# Tuning a minibinder against a TetR/AcrR family regulator

The target is a transcriptional regulator of the TetR/AcrR family. Its binding site is mostly helical and mixes nonpolar patches with charged side chains.

Target sequence: MPRPLRADAQRNRDRLLATALEAFSAEGADVALESIAKRAGVGIGTLYRHFPTREALVEAVYRNELGKLCDAVPGLLETLPPDRATRAWLGRFVEYVATKHGMADALRAVIASGADPYSESRELLTGAMARLLDAMGRADVVPTDVLGTVSGIATAAAELGPVDGMLDLVVDGLRYRA

The starting minibinder has 76 residues and two helices: RRKLSPMEKAFNKAFVAFSAAEVLAFSRIDSLERLKRRTGSGRVKSEAQAGIEATEALHRALKKALIDFARRVEAQ

All structures and effects described here come from comparing computed models, not from measurement. Each mutant is built on and judged against the template, the best design so far.

## 1. E8→D and A70→V

Binder E8, in the first helix, forms a salt bridge with target R108, while A70, in the second, rests against target R108, I111 and A112. The double mutant ranks far worse and is discarded. It cannot be placed reliably on the target, so neither its contacts nor each mutation's share of the loss can be read.

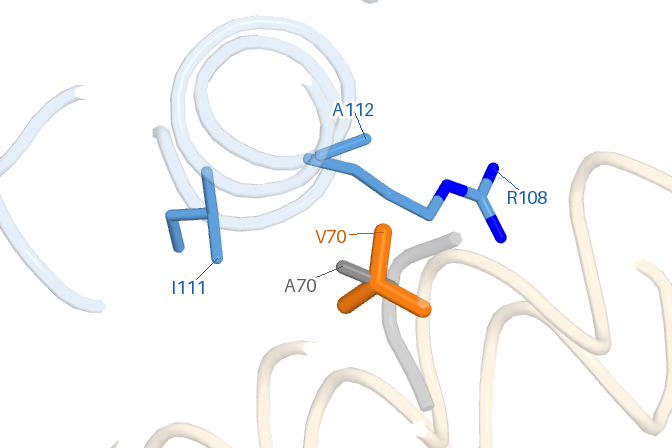
A70→V beside target R108, I111 and A112, with the old side chain gray, the new one orange and the target's residues blue. Throughout, dashed lines are the polar contacts of just the one model drawn; only those that persist from model to model count as bonds in the text.

## 2. R2→N

R2, in the binder's opening loop, pairs with target D30 but also lies near the like charge of target R108. Predicted affinity holds steady, and the template stays. N2 has no lasting contact, and binder I67 loses touch with target I111. Relief of repulsion may offset these losses.

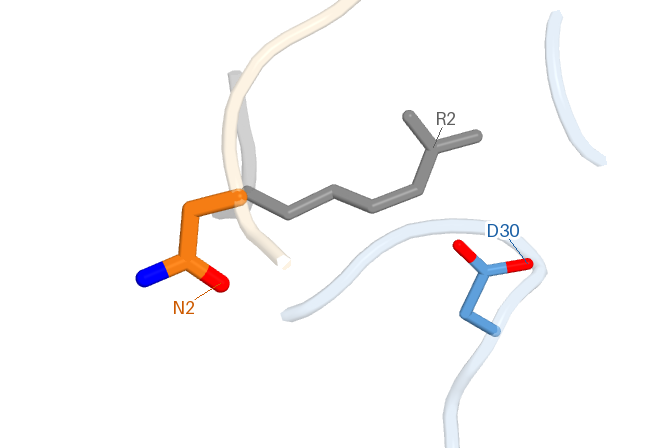
R2→N near target D30.

## 3. A57→E and D68→E

Neither A57 nor D68, both in the binder's second helix, keeps contact with the target. The mutant ranks about the same and is not kept. The glutamates make no stable contact either, which probably explains the indifference.

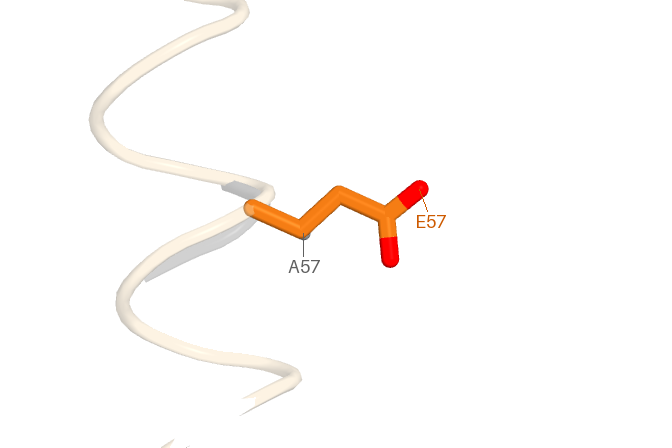
A57→E, with no target residue close enough to draw.

## 4. R2→P

Proline now replaces the loop arginine that bridges to target D30. The mutation is predicted to be tolerated, though it is not adopted. P2 leans on target E27, and binder L24 meets target G148. The salt bridge at position 2 appears dispensable.

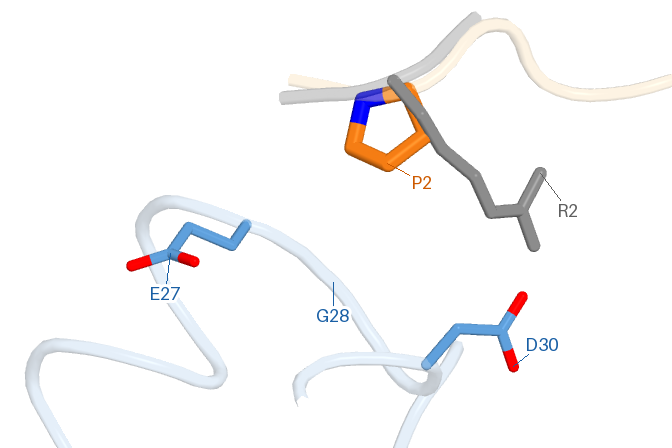
R2→P with target E27, G28 and D30.

## 5. R71→I

Binder R71, in the second helix, lies against target A112 and hydrogen-bonds to its backbone. The ranking hardly moves, leaving the template unchanged. I71 still touches A112, and binder R2 gains a salt bridge to target D105, so the lost hydrogen bond seems either minor or compensated.

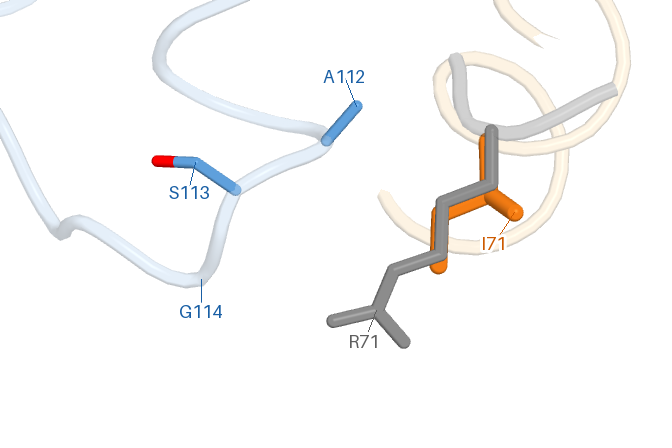
R71→I beside target A112, S113 and G114.

## 6. S19→E and S27→H

In the binder's first helix, S19 grazes target K100 and H101, while S27 contacts target T144 and hydrogen-bonds to target D145. Predicted affinity is essentially unchanged, and neither mutation is retained. E19 adds a salt bridge to K100 and a hydrogen bond to H101, and H27 preserves the serine's contacts. However, binder D30 loses its salt bridge to target R122, perhaps cancelling the gain.

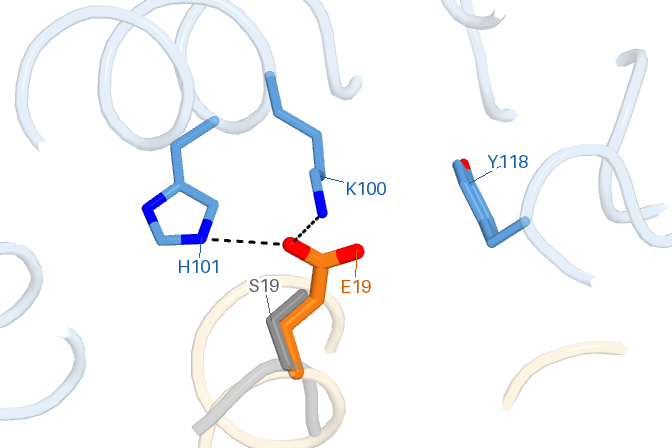
S19→E with target K100, H101 and Y118.

## 7. N12→H and K63→N

Binder N12, in the first helix, sits against target A104, and K63, in the second, pairs with target D116. This mutant is predicted to bind more weakly and is dropped. H12 keeps the A104 contact and adds a hydrogen bond to the backbone of target H101, whereas N63 has no regular partner. The missing salt bridge is the likelier cause, although the mutations are not separated.

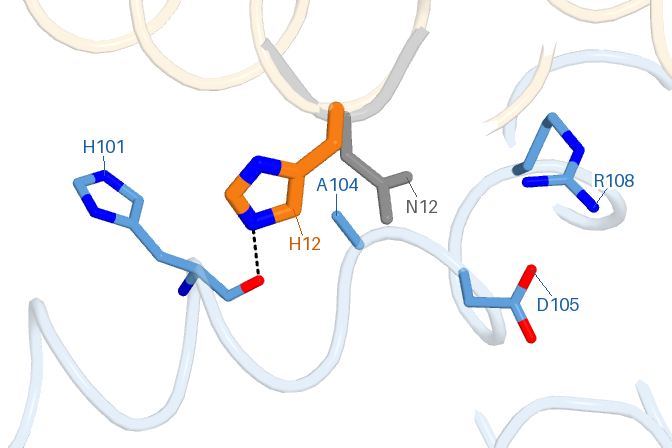
N12→H among target H101, A104, D105 and R108.

## 8. S27→Y and A70→D

Binder S27 contacts target T144 and D145, and A70 nestles against target R108, I111 and A112. Predicted affinity falls sharply, so the template stands. No dependable bound arrangement emerges. Tyrosine may be too bulky, or aspartate may pay to shed water against a largely nonpolar patch, but no contacts are available to confirm either idea.

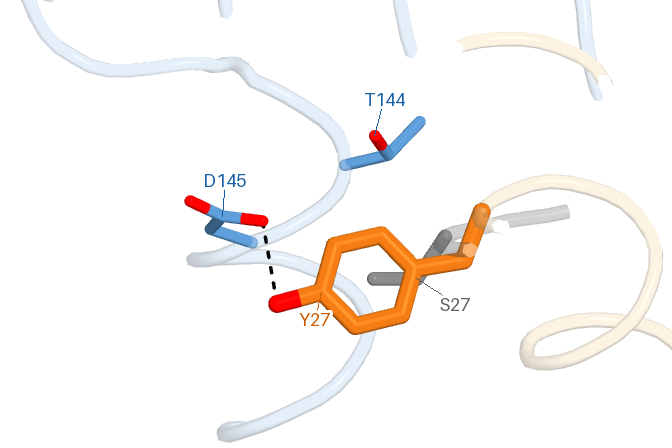
S27→Y beside target T144 and D145.

## 9. K3→P and R34→L

Binder K3, in the opening loop, has no stable target contact. R34, in the first helix, touches target V142 and hydrogen-bonds to the backbone of target D140. The mutant ranks better and becomes the template, carrying both mutations forward.

P3 has no lasting contact, and L34 only brushes V142. Binder R1 loses a hydrogen bond to the backbone of target S25, while binder R2 no longer presses on target D30 or sits near target R108. These contacts do not readily explain the gain. A stiffer loop or less repulsion might help, but neither mutation can be credited alone.

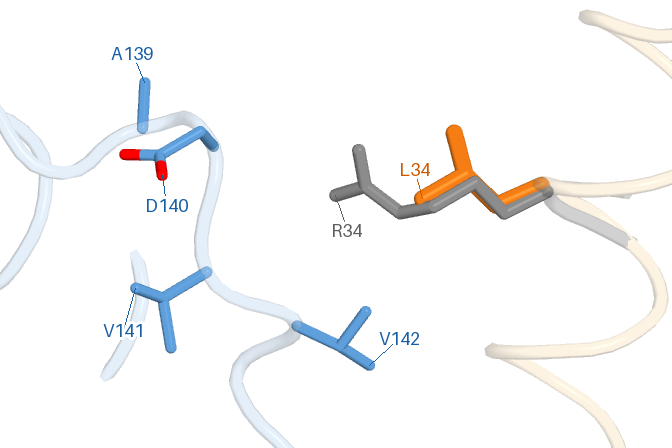
R34→L alongside target A139, D140, V141 and V142.

## 10. V73→D

V73, near the end of the binder's second helix, rests on target R108. The mutation is predicted to be damaging and is rejected. D73 does form a salt bridge with R108, but binder E8 and E74 both lose theirs. The new acid apparently competes for an arginine that already has partners.

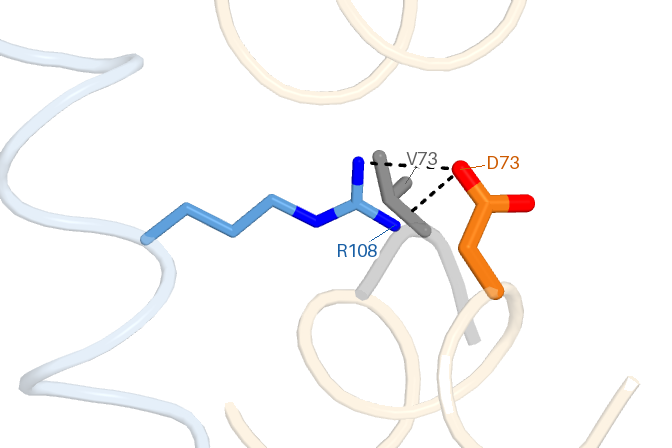
V73→D next to target R108.

## 11. F26→W

Binder F26, in the first helix, lies against target R122 and T144. Predicted affinity rises, and W26 joins the template. Tryptophan keeps both contacts and also reaches target L125, while binder V23 picks up contact with target S151. The larger ring probably fills this part of the interface more completely and buries more nonpolar surface.

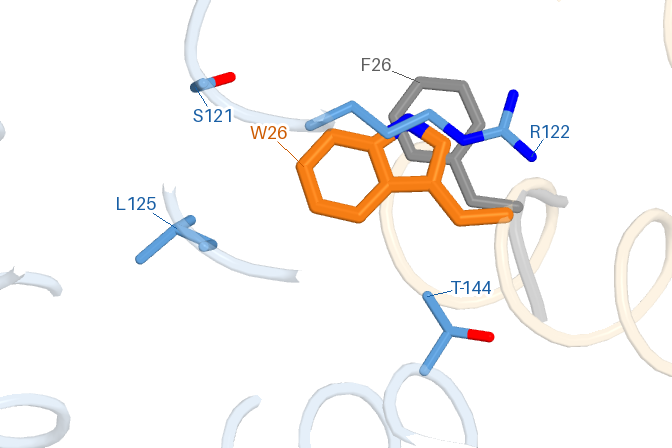
F26→W with target S121, R122, L125 and T144.

## 12. L4→R and W26→E

Binder loop residue L4 skims target D105, and W26 spans target R122, L125 and T144. With both replaced, the design is predicted to bind much more weakly and is set aside. R4 gains a salt bridge to D105, but E26 touches only R122, without forming one. Lost aromatic packing likely outweighs the new charge pair, though neither mutation is tested alone.

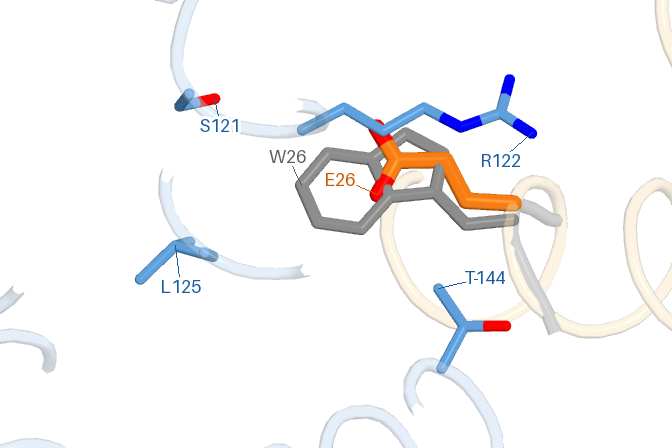
W26→E with target S121, R122, L125 and T144.

## 13. V23→E

Binder V23, in the first helix, fits against target L147, G148 and S151. The mutant ranks worse, so valine stays. E23 forms a salt bridge with target K100 and a hydrogen bond with S151, but leaves L147 and G148. These polar bonds seem not to repay the lost packing and the cost of partly burying a charge.

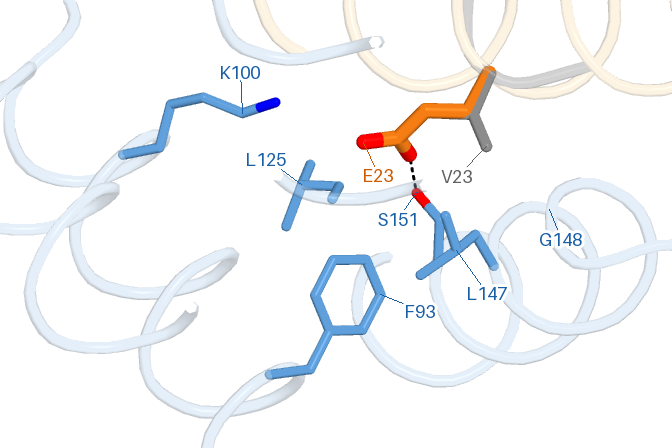
V23→E among target K100, L147, G148 and S151.

## 14. D30→N

The binder's D30, in the first helix, bridges to target R122 and hydrogen-bonds to target T144. Predicted affinity falls, and the template keeps its aspartate. N30 retains the hydrogen bond and touches target V142, but the salt bridge is gone. Because the two side chains are nearly the same size, charge is probably what matters.

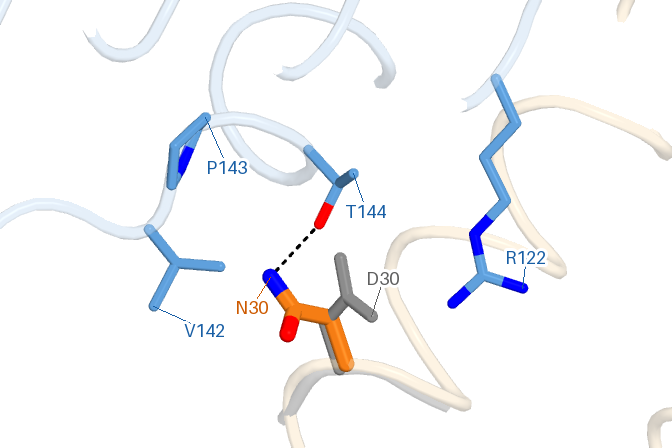
D30→N near target R122, V142, P143 and T144.

## 15. F15→D

From the first helix, binder F15 contacts target K100, A104, L107, I111 and Y118. The mutant is predicted to bind more weakly and goes no further. D15 makes only glancing contact with I111 and Y118, although binder N12 gains a hydrogen bond to target R108. A short, charged side chain presumably cannot replace a ring in this mostly hydrophobic setting.

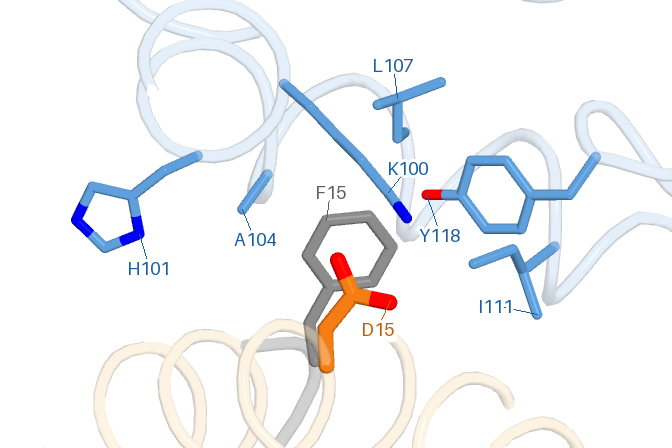
F15→D among target K100, A104, L107, I111 and Y118.

## 16. A70→V

In the current template, binder A70 contacts target I111 and A112. Valine on its own ranks worse and is not adopted. V70 additionally touches target R108, but binder V73 loses that residue and binder E74 loses target A109. The branched side chain may hold its neighbours away from the target, which could also contribute to the result for mutant 1.

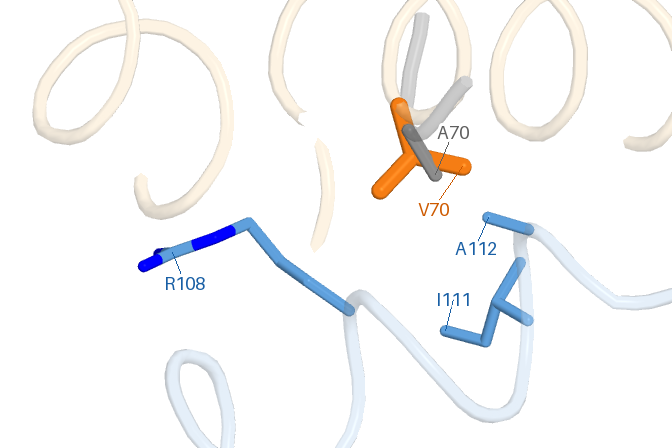
A70→V against target R108, I111 and A112.

## 17. E8→D and D30→Y

Binder E8 lies along target R108 and pairs with its charge, while binder D30 engages target R122 and T144. Together the mutations are predicted to be severely damaging, and both are rejected. The shorter D8 keeps its salt bridge but loses the packing. Y30 touches target T126, V142, P143 and T144, yet makes neither of the aspartate's polar bonds. Mutant 14 suggests that the lost charge contributes, but the share due to D8 is unknown.

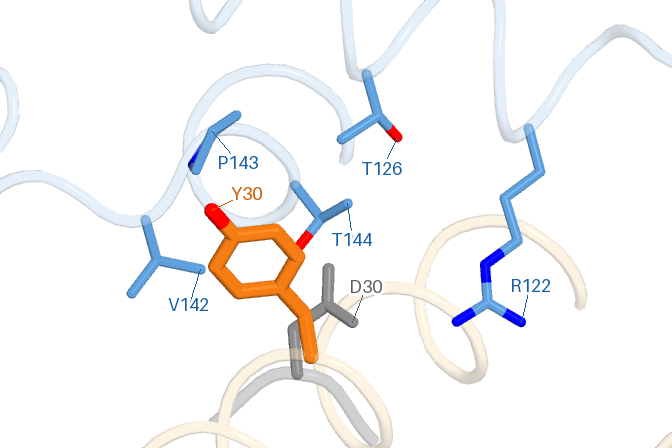
D30→Y with target R122, T126, V142, P143 and T144.

## The resulting design and what the target wants

Mutant 11 is the best overall. It carries K3→P, F26→W and R34→L, ranks far better than the start, and has a confidently predicted interface.

Final sequence: RRPLSPMEKAFNKAFVAFSAAEVLAWSRIDSLELLKRRTGSGRVKSEAQAGIEATEALHRALKKALIDFARRVEAQ

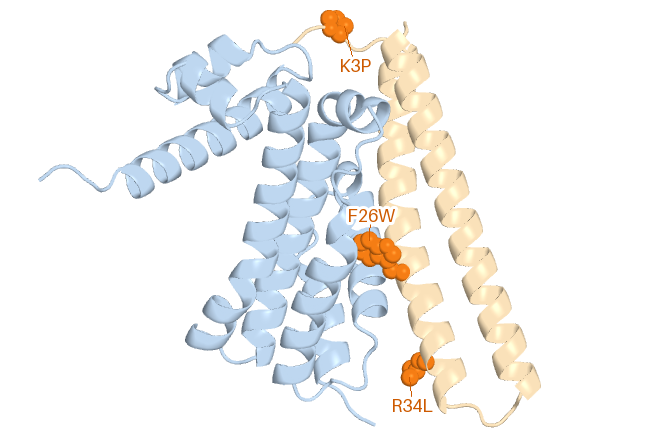
The whole final complex, with the target pale blue, the binder pale orange and side chains that differ from the start as orange spheres.

The predictions favor nonpolar side chains sized to their surroundings. On the binder, that means an aromatic ring at 15 against target L107, I111 and Y118, valine at 23 over target L147 and G148, tryptophan at 26 reaching target L125, and a small alanine at 70 beside target I111 and A112.

They also favor an acid at binder position 30 for target R122. Less direct evidence supports keeping binder E8 and E74 paired with target R108, a nonpolar V73 beside them, and binder K63 paired with target D116. Binder P3 and L34 are favored as a pair, while positions 2, 57, 68 and 71 accept the substitutions tried.

The changes to avoid are acids at the binder's nonpolar contacts, extra bulk at 70, and new salt bridges that cost existing packing or charge pairs.